The target is a NifU domain protein, possibly a thioredoxin, from Campylobacter avium. The sequence used here may be just one domain of it.

Target sequence: MIPFSDEELVEPVKNTLAKQLHILERDGGGLEFLGVKQGVVYVRLTGACKSCVASETTLKHSLQRQLRIDIHPDLSIVNLSGGKDEFERL

The starting design is a helical minibinder of 71 residues: SEKEILARFEKIADRFIKENKVEDPRLRANFEMTVKMFAKRLAKEGATEKNLRESEKELLETLEKILEAHQ

Co-folded model of the target and the binder:
Amino acid sequence: MIPFSDEELVEPVKNTLAKQLHILERDGGGLEFLGVKQGVVYVRLTGACKSCVASETTLKHSLQRQLRIDIHPDLSIVNLSGGKDEFERL
Amino acid sequence: SEKEILARFEKIADRFIKENKVEDPRLRANFEMTVKMFAKRLAKEGATEKNLRESEKELLETLEKILEAHQ
């Protein structure tokens, strides 16, 4: 189990995602951090990467691997196309 | 204090790194962050003898889980 609360995970998660964001932006993509709930990191992928299922799946897996390496192996990532409104209804 | 707790948890992590021959810099960086998060949490709760021992146990269990996942 992850020993940290969702609130404690916010800053480490943001730091890991920020490392990847500049690479995504060079390729025309984007990422919006939505939050953490129960060990799941929620994001909204934007730009060139959001419209291709294979690219989205590859990118999700890469971000998840970085989160697990940098923070904790039980973390996972989910893309919520509905953004902040969808996240707040979870 | 948080500085005293941090120093104590850093020694635990340093010993764990040596005993398990952890050389991967990404894994070491994860351990450093993990130690800081545990120390900050315990300092916020207030250190008693009991919750210090429980936090040390939980820290070691977490380091073991992280190491296992990287192998």
């Amino acid at each position: 189990m992850i020993p940290f609360s969702d609130e404690e995970l916010v800053e480490p998660v943001k730091n890991t995602l920020a490392k990847q964001l500049h690479i995504l932006e060079r390729d025309g993509g984007g990422l919006e951090f939505l939050g953490v709930k129960q060990g799941v990191v929620y994001v909204r992928l934007t730009g060139a990467c959001k419209s291709c299922v294979a690219s989205e799946t590859t990118l999700k897996h890469s971000l998840q691997r970085q989160l697990r390496i940098d923070i904790h192996p039980d973390l996972s990532i989910v893309n919520l196309s509905g953004g902040k409104d969808e996240f707040e209804r979870l | 204090s948080e500085k005293e707790i941090l120093a104590r948890f850093e020694k635990i992590a340093d010993r764990f790194i040596k005993e398990n021959k952890v050389e991967d810099p990404r894994l070491r960086a994860n351990f450093e962050m993990t130690v800081k998060m545990f120390a900050k949490r315990l300092a916020k709760e207030g250190a008693t003898e009991k919750n210090l021992r429980e936090s040390e146990k939980e820290l070691l269990e977490t380091l073991e889980k992280i190491l296992e996942a990287h192998q």

The site joins two stretches of the target. One runs from loop residues M1, P3, F4 and S5 into helical E8, L9, E11 and P12. The other runs from helical R68, I69, D70 and I71 into loop residues H72, P73 and D74. The binder faces them with its second and third helices.

All structures and binding changes here are computed predictions, and none has been observed experimentally. Each design makes one swap in the baseline, the best binder so far, and is compared with it. A swap carries forward only if it improves on the baseline.

## Design 1: M33K

M33K is predicted to bind much more weakly than the starting design. The binder's M33, on helix 2, lies against target P12 and I71. With lysine there, no reliable complex emerges, so the new contacts are unknown. The likely problem is a charge placed against nonpolar side chains.

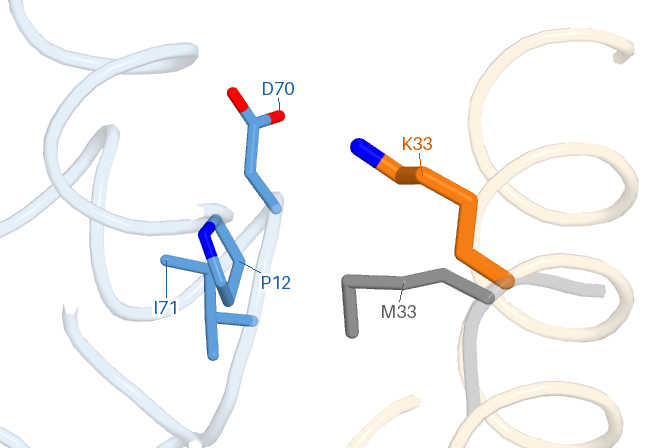
M33K near target P12, D70 and I71, with the old side chain in gray, the new one in orange and target residues in blue. Each close-up shows one of several predicted models, with close polar atoms joined by dashes; the description keeps to bonds found in a majority of the models.

## Design 2: M37R

Swapping M37 for arginine also gives much weaker predicted binding. One turn further along helix 2, this methionine touches target F4, E8 and P12. Arginine might seem a partner for E8, but its placement on the target is uncertain. Its bulky, charged tip probably suits F4 and P12 poorly.

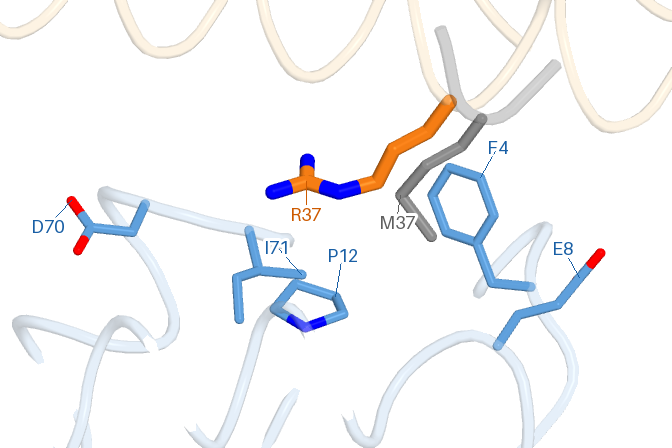
M37R with target F4, E8, P12, D70 and I71.

## Design 3: E58L

With E58L, the binder is predicted to bind much more tightly. Position 58, on helix 3, rests against target P3 both before and after the swap. Leucine plausibly gives the proline ring a better nonpolar partner and removes a charge that is costly to bury. The binder's R41 also gains a salt bridge to target E8, which may contribute. E58L enters the baseline.

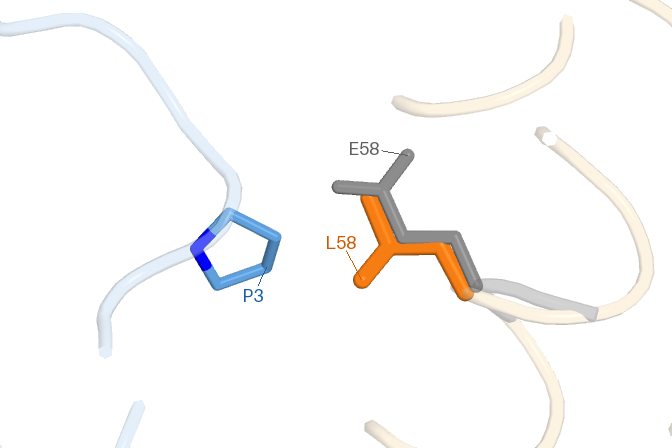
E58L beside target P3.

## Design 4: M33L

M33L is predicted to bind more tightly than the E58L baseline. Leucine keeps methionine's contacts with target P12 and I71, although a salt bridge between binder R26 and target D70 is lost. The contacts alone do not explain the gain; a branched, less flexible side chain may fit more snugly. The baseline now carries E58L and M33L.

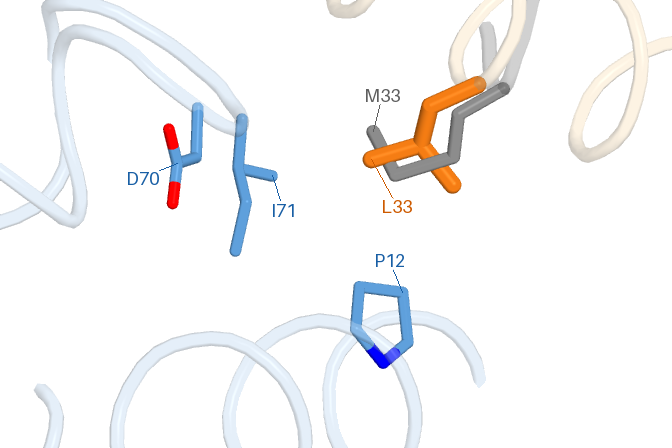
M33L with target P12, D70 and I71.

## Design 5: K3A

K3A leaves predicted binding about the same. This position is on the binder's first helix, where neither lysine nor alanine makes lasting contact with the target. The baseline keeps K3.

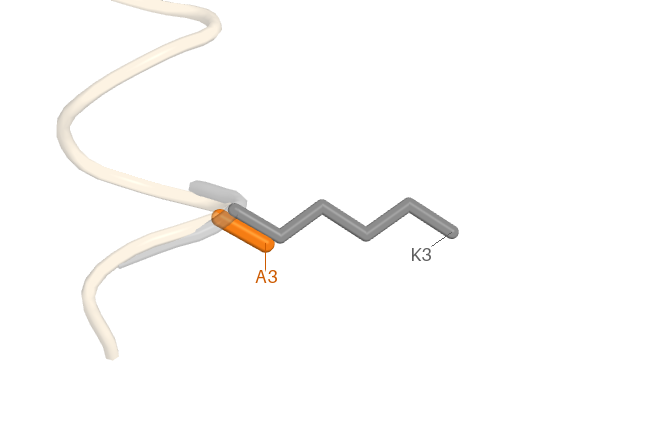
K3A, with no target residue near enough to show.

## Design 6: R41K

R41K is predicted to bind about as tightly as the baseline. On helix 2, R41 forms a hydrogen bond to the backbone of target P3 and a salt bridge to E8. Lysine loses the backbone bond but lies against E8 and keeps the bridge, suggesting that a long, positive side chain is sufficient. With no clear gain, R41 stays.

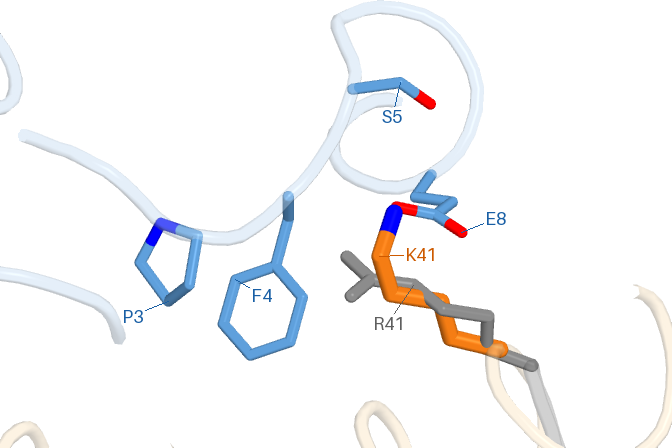
R41K with target P3, F4, S5 and E8.

## Design 7: D14N

Predicted binding is essentially unchanged by D14N. The swap removes a negative charge from helix 1, but neither side chain engages the target consistently. It is not carried forward.

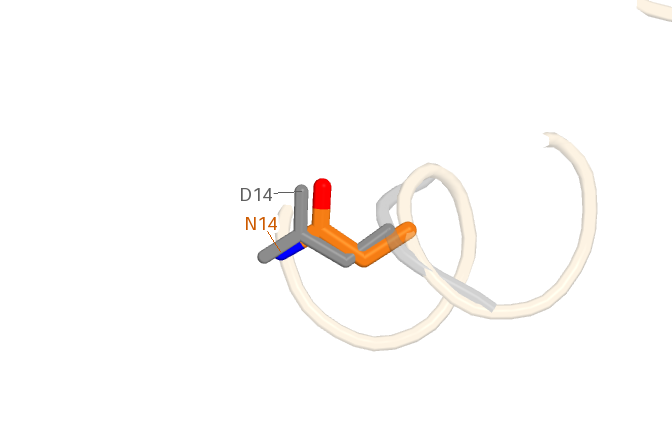
D14N, with no target residue within drawing range.

## Design 8: F38S

The F38S design is predicted to bind far more weakly. The binder's F38, on helix 2, covers target P3 and F4, whereas serine only grazes F4. Losing the broad aromatic face probably leaves those rings poorly covered. A new contact between binder I66 and target P73 does not make up for it.

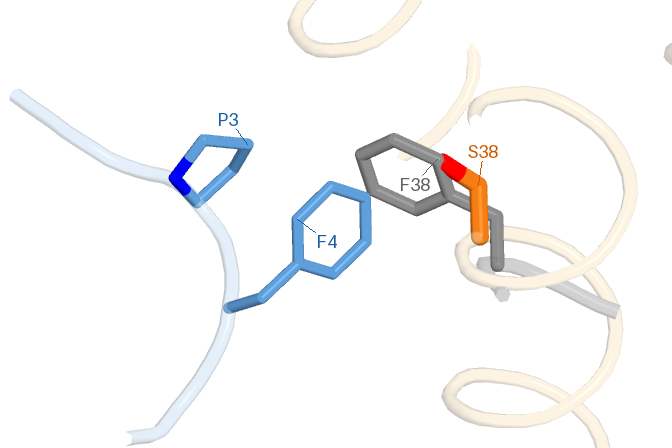
F38S next to target P3 and F4.

## Design 9: L33F

L33F sharply weakens predicted binding. Phenylalanine still touches target P12 and I71, as leucine does, but nearby binder N30 loses its contact with target D70 and its hydrogen bond to the I71 backbone. The larger, rigid ring may push this part of helix 2 out of position.

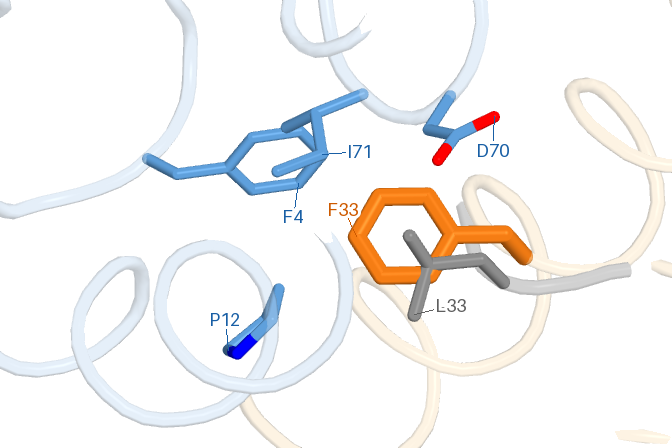
L33F with target F4, P12, D70 and I71.

## Design 10: R41H

With R41H, the binder is predicted to bind much more weakly. Histidine touches target E8 and hydrogen-bonds to it, but arginine's salt bridge and its bond to the P3 backbone are gone. Since lysine manages without that backbone bond, the likelier cause is that histidine is shorter and mostly uncharged.

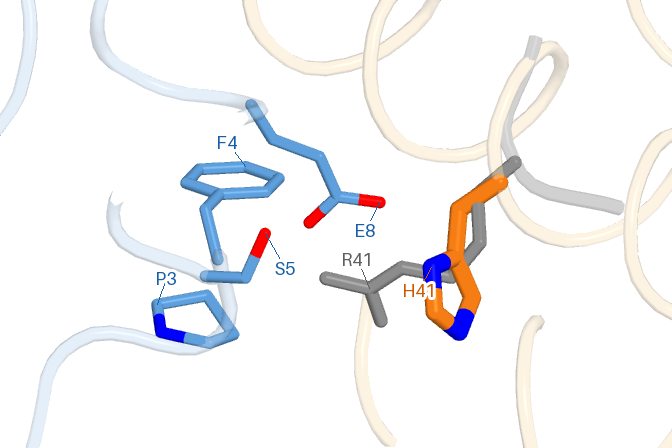
R41H among target P3, F4, S5 and E8.

## Design 11: M37S

M37S is predicted to bind far more weakly than the baseline. Methionine spans target F4, E8 and P12, while the serine variant has no dependable binding position. A small, polar side chain presumably cannot fill the space between them.

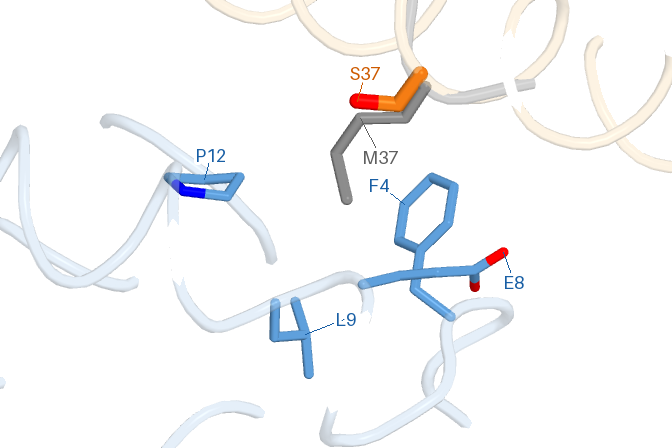
M37S laid onto the earlier design's pose, with target F4, E8, L9 and P12.

## Design 12: R41N

Predicted binding becomes much weaker with R41N. Short, neutral asparagine only brushes target P3 and E8, giving up both the backbone hydrogen bond and the salt bridge. Binder R26 regains its bridge to target D70, without rescuing the design. This again points to a need for reach and charge.

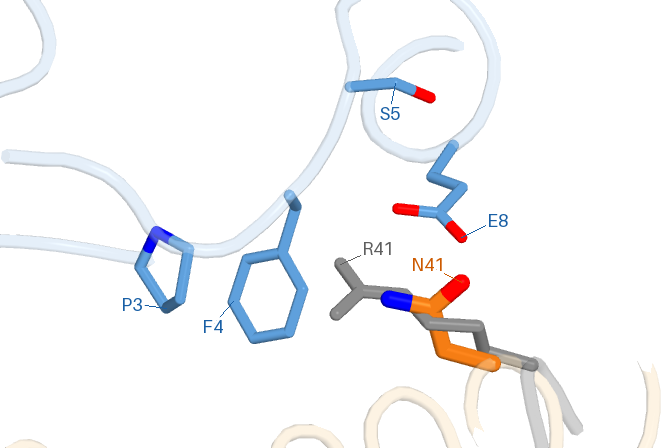
R41N with target P3, F4, S5 and E8.

## Design 13: N30R

N30R is predicted to bind much more weakly. On helix 2, N30 nestles against target D70 and I71 and hydrogen-bonds to the backbone of I69, D70 and I71. Arginine keeps only the bond to I71 and touches P73 instead, while binder L58 loses contact with target P3. Asparagine's compact amide seems suited to capping the end of this target helix, where a long side chain may shift the whole binder.

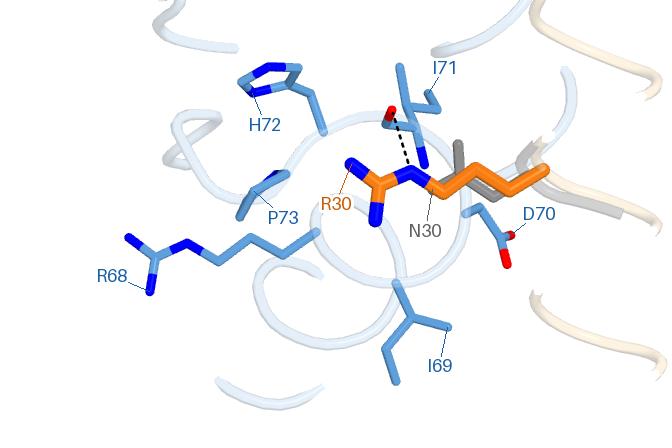
N30R with target R68, I69, D70, I71, H72 and P73.

## Design 14: M37W

Tryptophan in place of M37 gives far weaker predicted binding. Methionine's fit against target F4, E8 and P12 gives way to a complex too uncertain to interpret. Hydrophobicity alone is evidently not enough, and the rigid double ring is probably too large.

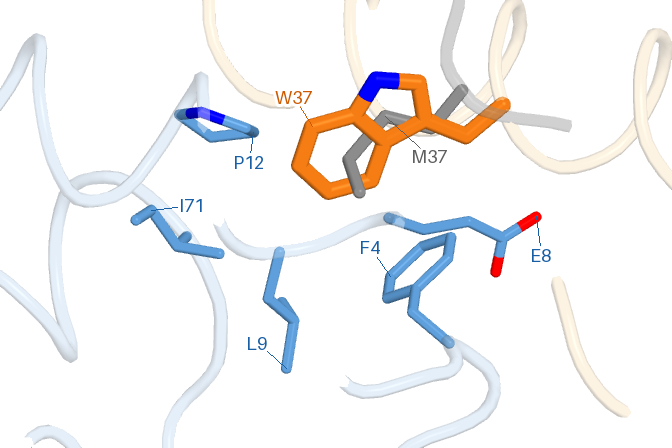
M37W with target F4, E8, L9, P12 and I71.

## Design 15: M37V

The M37V design is predicted to bind much more weakly. Valine keeps contact with target F4 and E8 but falls short of P12, and a new contact between binder T34 and target F4 does not compensate. Methionine's length may be what matters, though valine is also less favorable in a helix.

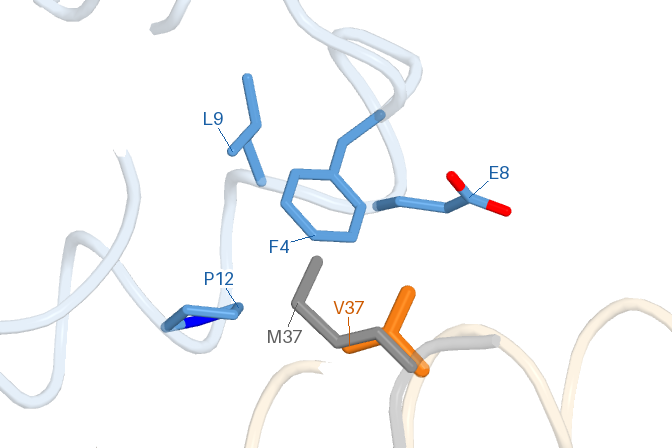
M37V beside target F4, E8, L9 and P12.

## Design 16: E23T

E23T makes no real difference to predicted binding. The position lies in the binder's loop before helix 2, and neither glutamate nor threonine stays in touch with the target. The baseline keeps E23.

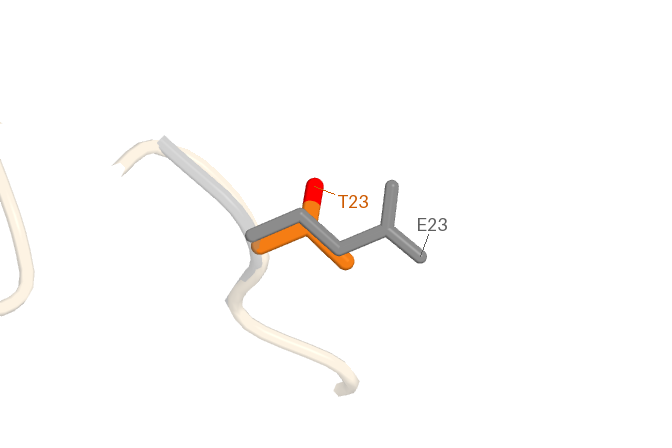
E23T, with no target residue close enough to appear.

## Design 17: K40P

K40P is predicted to bind far more weakly. The binder's K40 only skims target E11, and proline has no lasting contact, while binder R26 regains its bridge to target D70. These small changes do not explain the drop. Proline lacks the backbone NH that a helix needs, so it probably distorts helix 2 right beside R41.

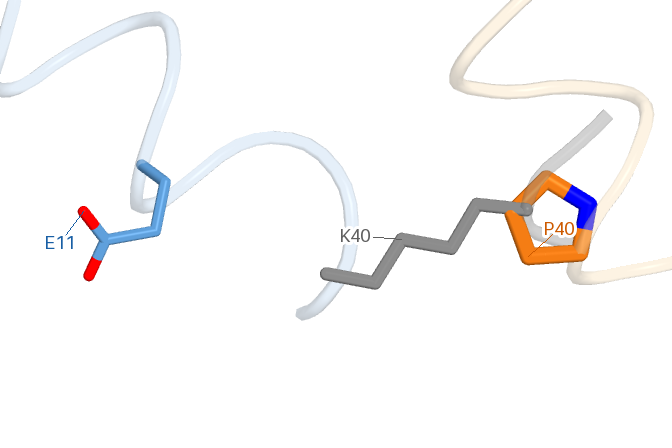
K40P near target E11.

## Design 18: L33A

With L33A, predicted binding is much weaker. Leucine reaches target P12 and I71, whereas alanine holds on to neither and likely leaves a gap. Taken with the lysine and phenylalanine swaps, this suggests the position needs a medium-sized, nonpolar side chain.

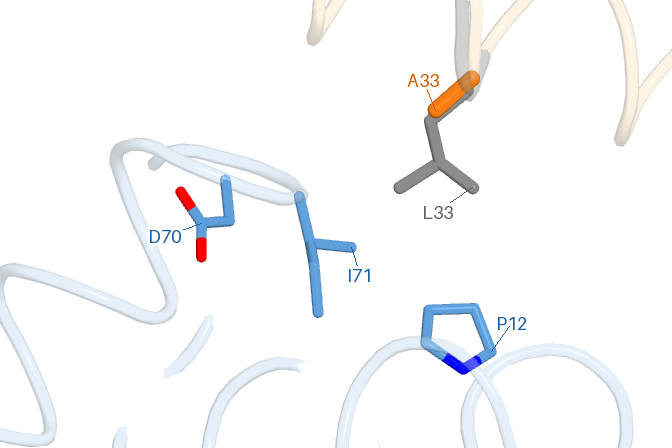
L33A with target P12, D70 and I71.

## Design 19: R41Q

R41Q is predicted to bind much more weakly than the baseline. Arginine links to the target's P3 backbone and to E8, but the glutamine variant cannot be placed with confidence. Glutamine is longer than asparagine yet equally unable to form a salt bridge, which supports the inference that positive charge matters here.

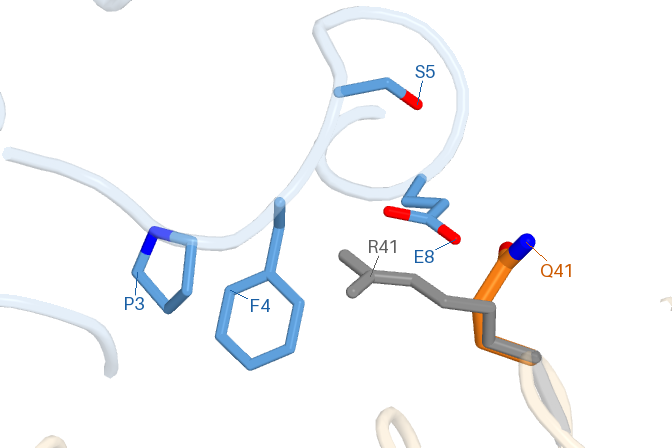
R41Q overlaid on the earlier design's pose, with target P3, F4, S5 and E8.

## The best design and what the target wants

The best design carries E58L and M33L. It is predicted to bind much more tightly than the start, with a confidently modelled interface.

Final sequence: SEKEILARFEKIADRFIKENKVEDPRLRANFELTVKMFAKRLAKEGATEKNLRESEKLLLETLEKILEAHQ

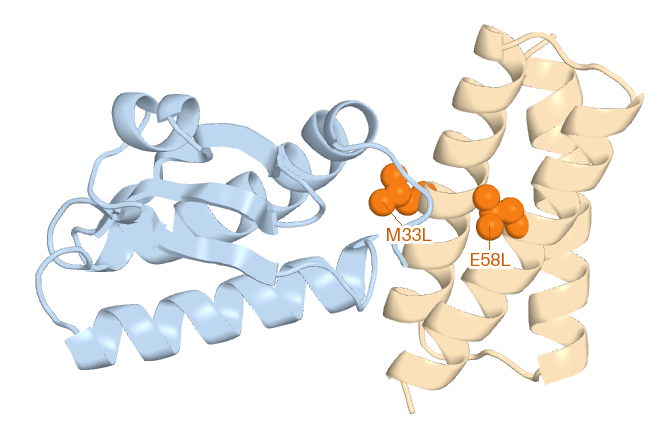
The whole final complex, with the target in pale blue, the binder in pale orange and the side chains that differ from the start as orange spheres.

The predictions favor closely fitted nonpolar side chains over target P3, F4, P12 and I71. On the binder, that means leucine at 33, slightly longer and more flexible methionine at 37, an aromatic ring at 38 and leucine rather than glutamate at 58. Smaller, bulkier and charged replacements all fare poorly at 33 and 37.

Around this core, the predictions favor compact asparagine at binder position 30, bonding to the target backbone from I69 to I71, and arginine or lysine at 41, pairing with target E8. Binder R26, T62 and A69 also meet target I69, P3 and P73 respectively, and binder K65 touches target H72 and pairs with D74, but their importance is untested.

The swaps at binder positions 3, 14 and 23, away from the interface, offer no predicted gain. The changes to avoid are a poor fit or a charge at 33 or 37, a small polar residue at 38, arginine at 30, a neutral side chain at 41 and proline within helix 2.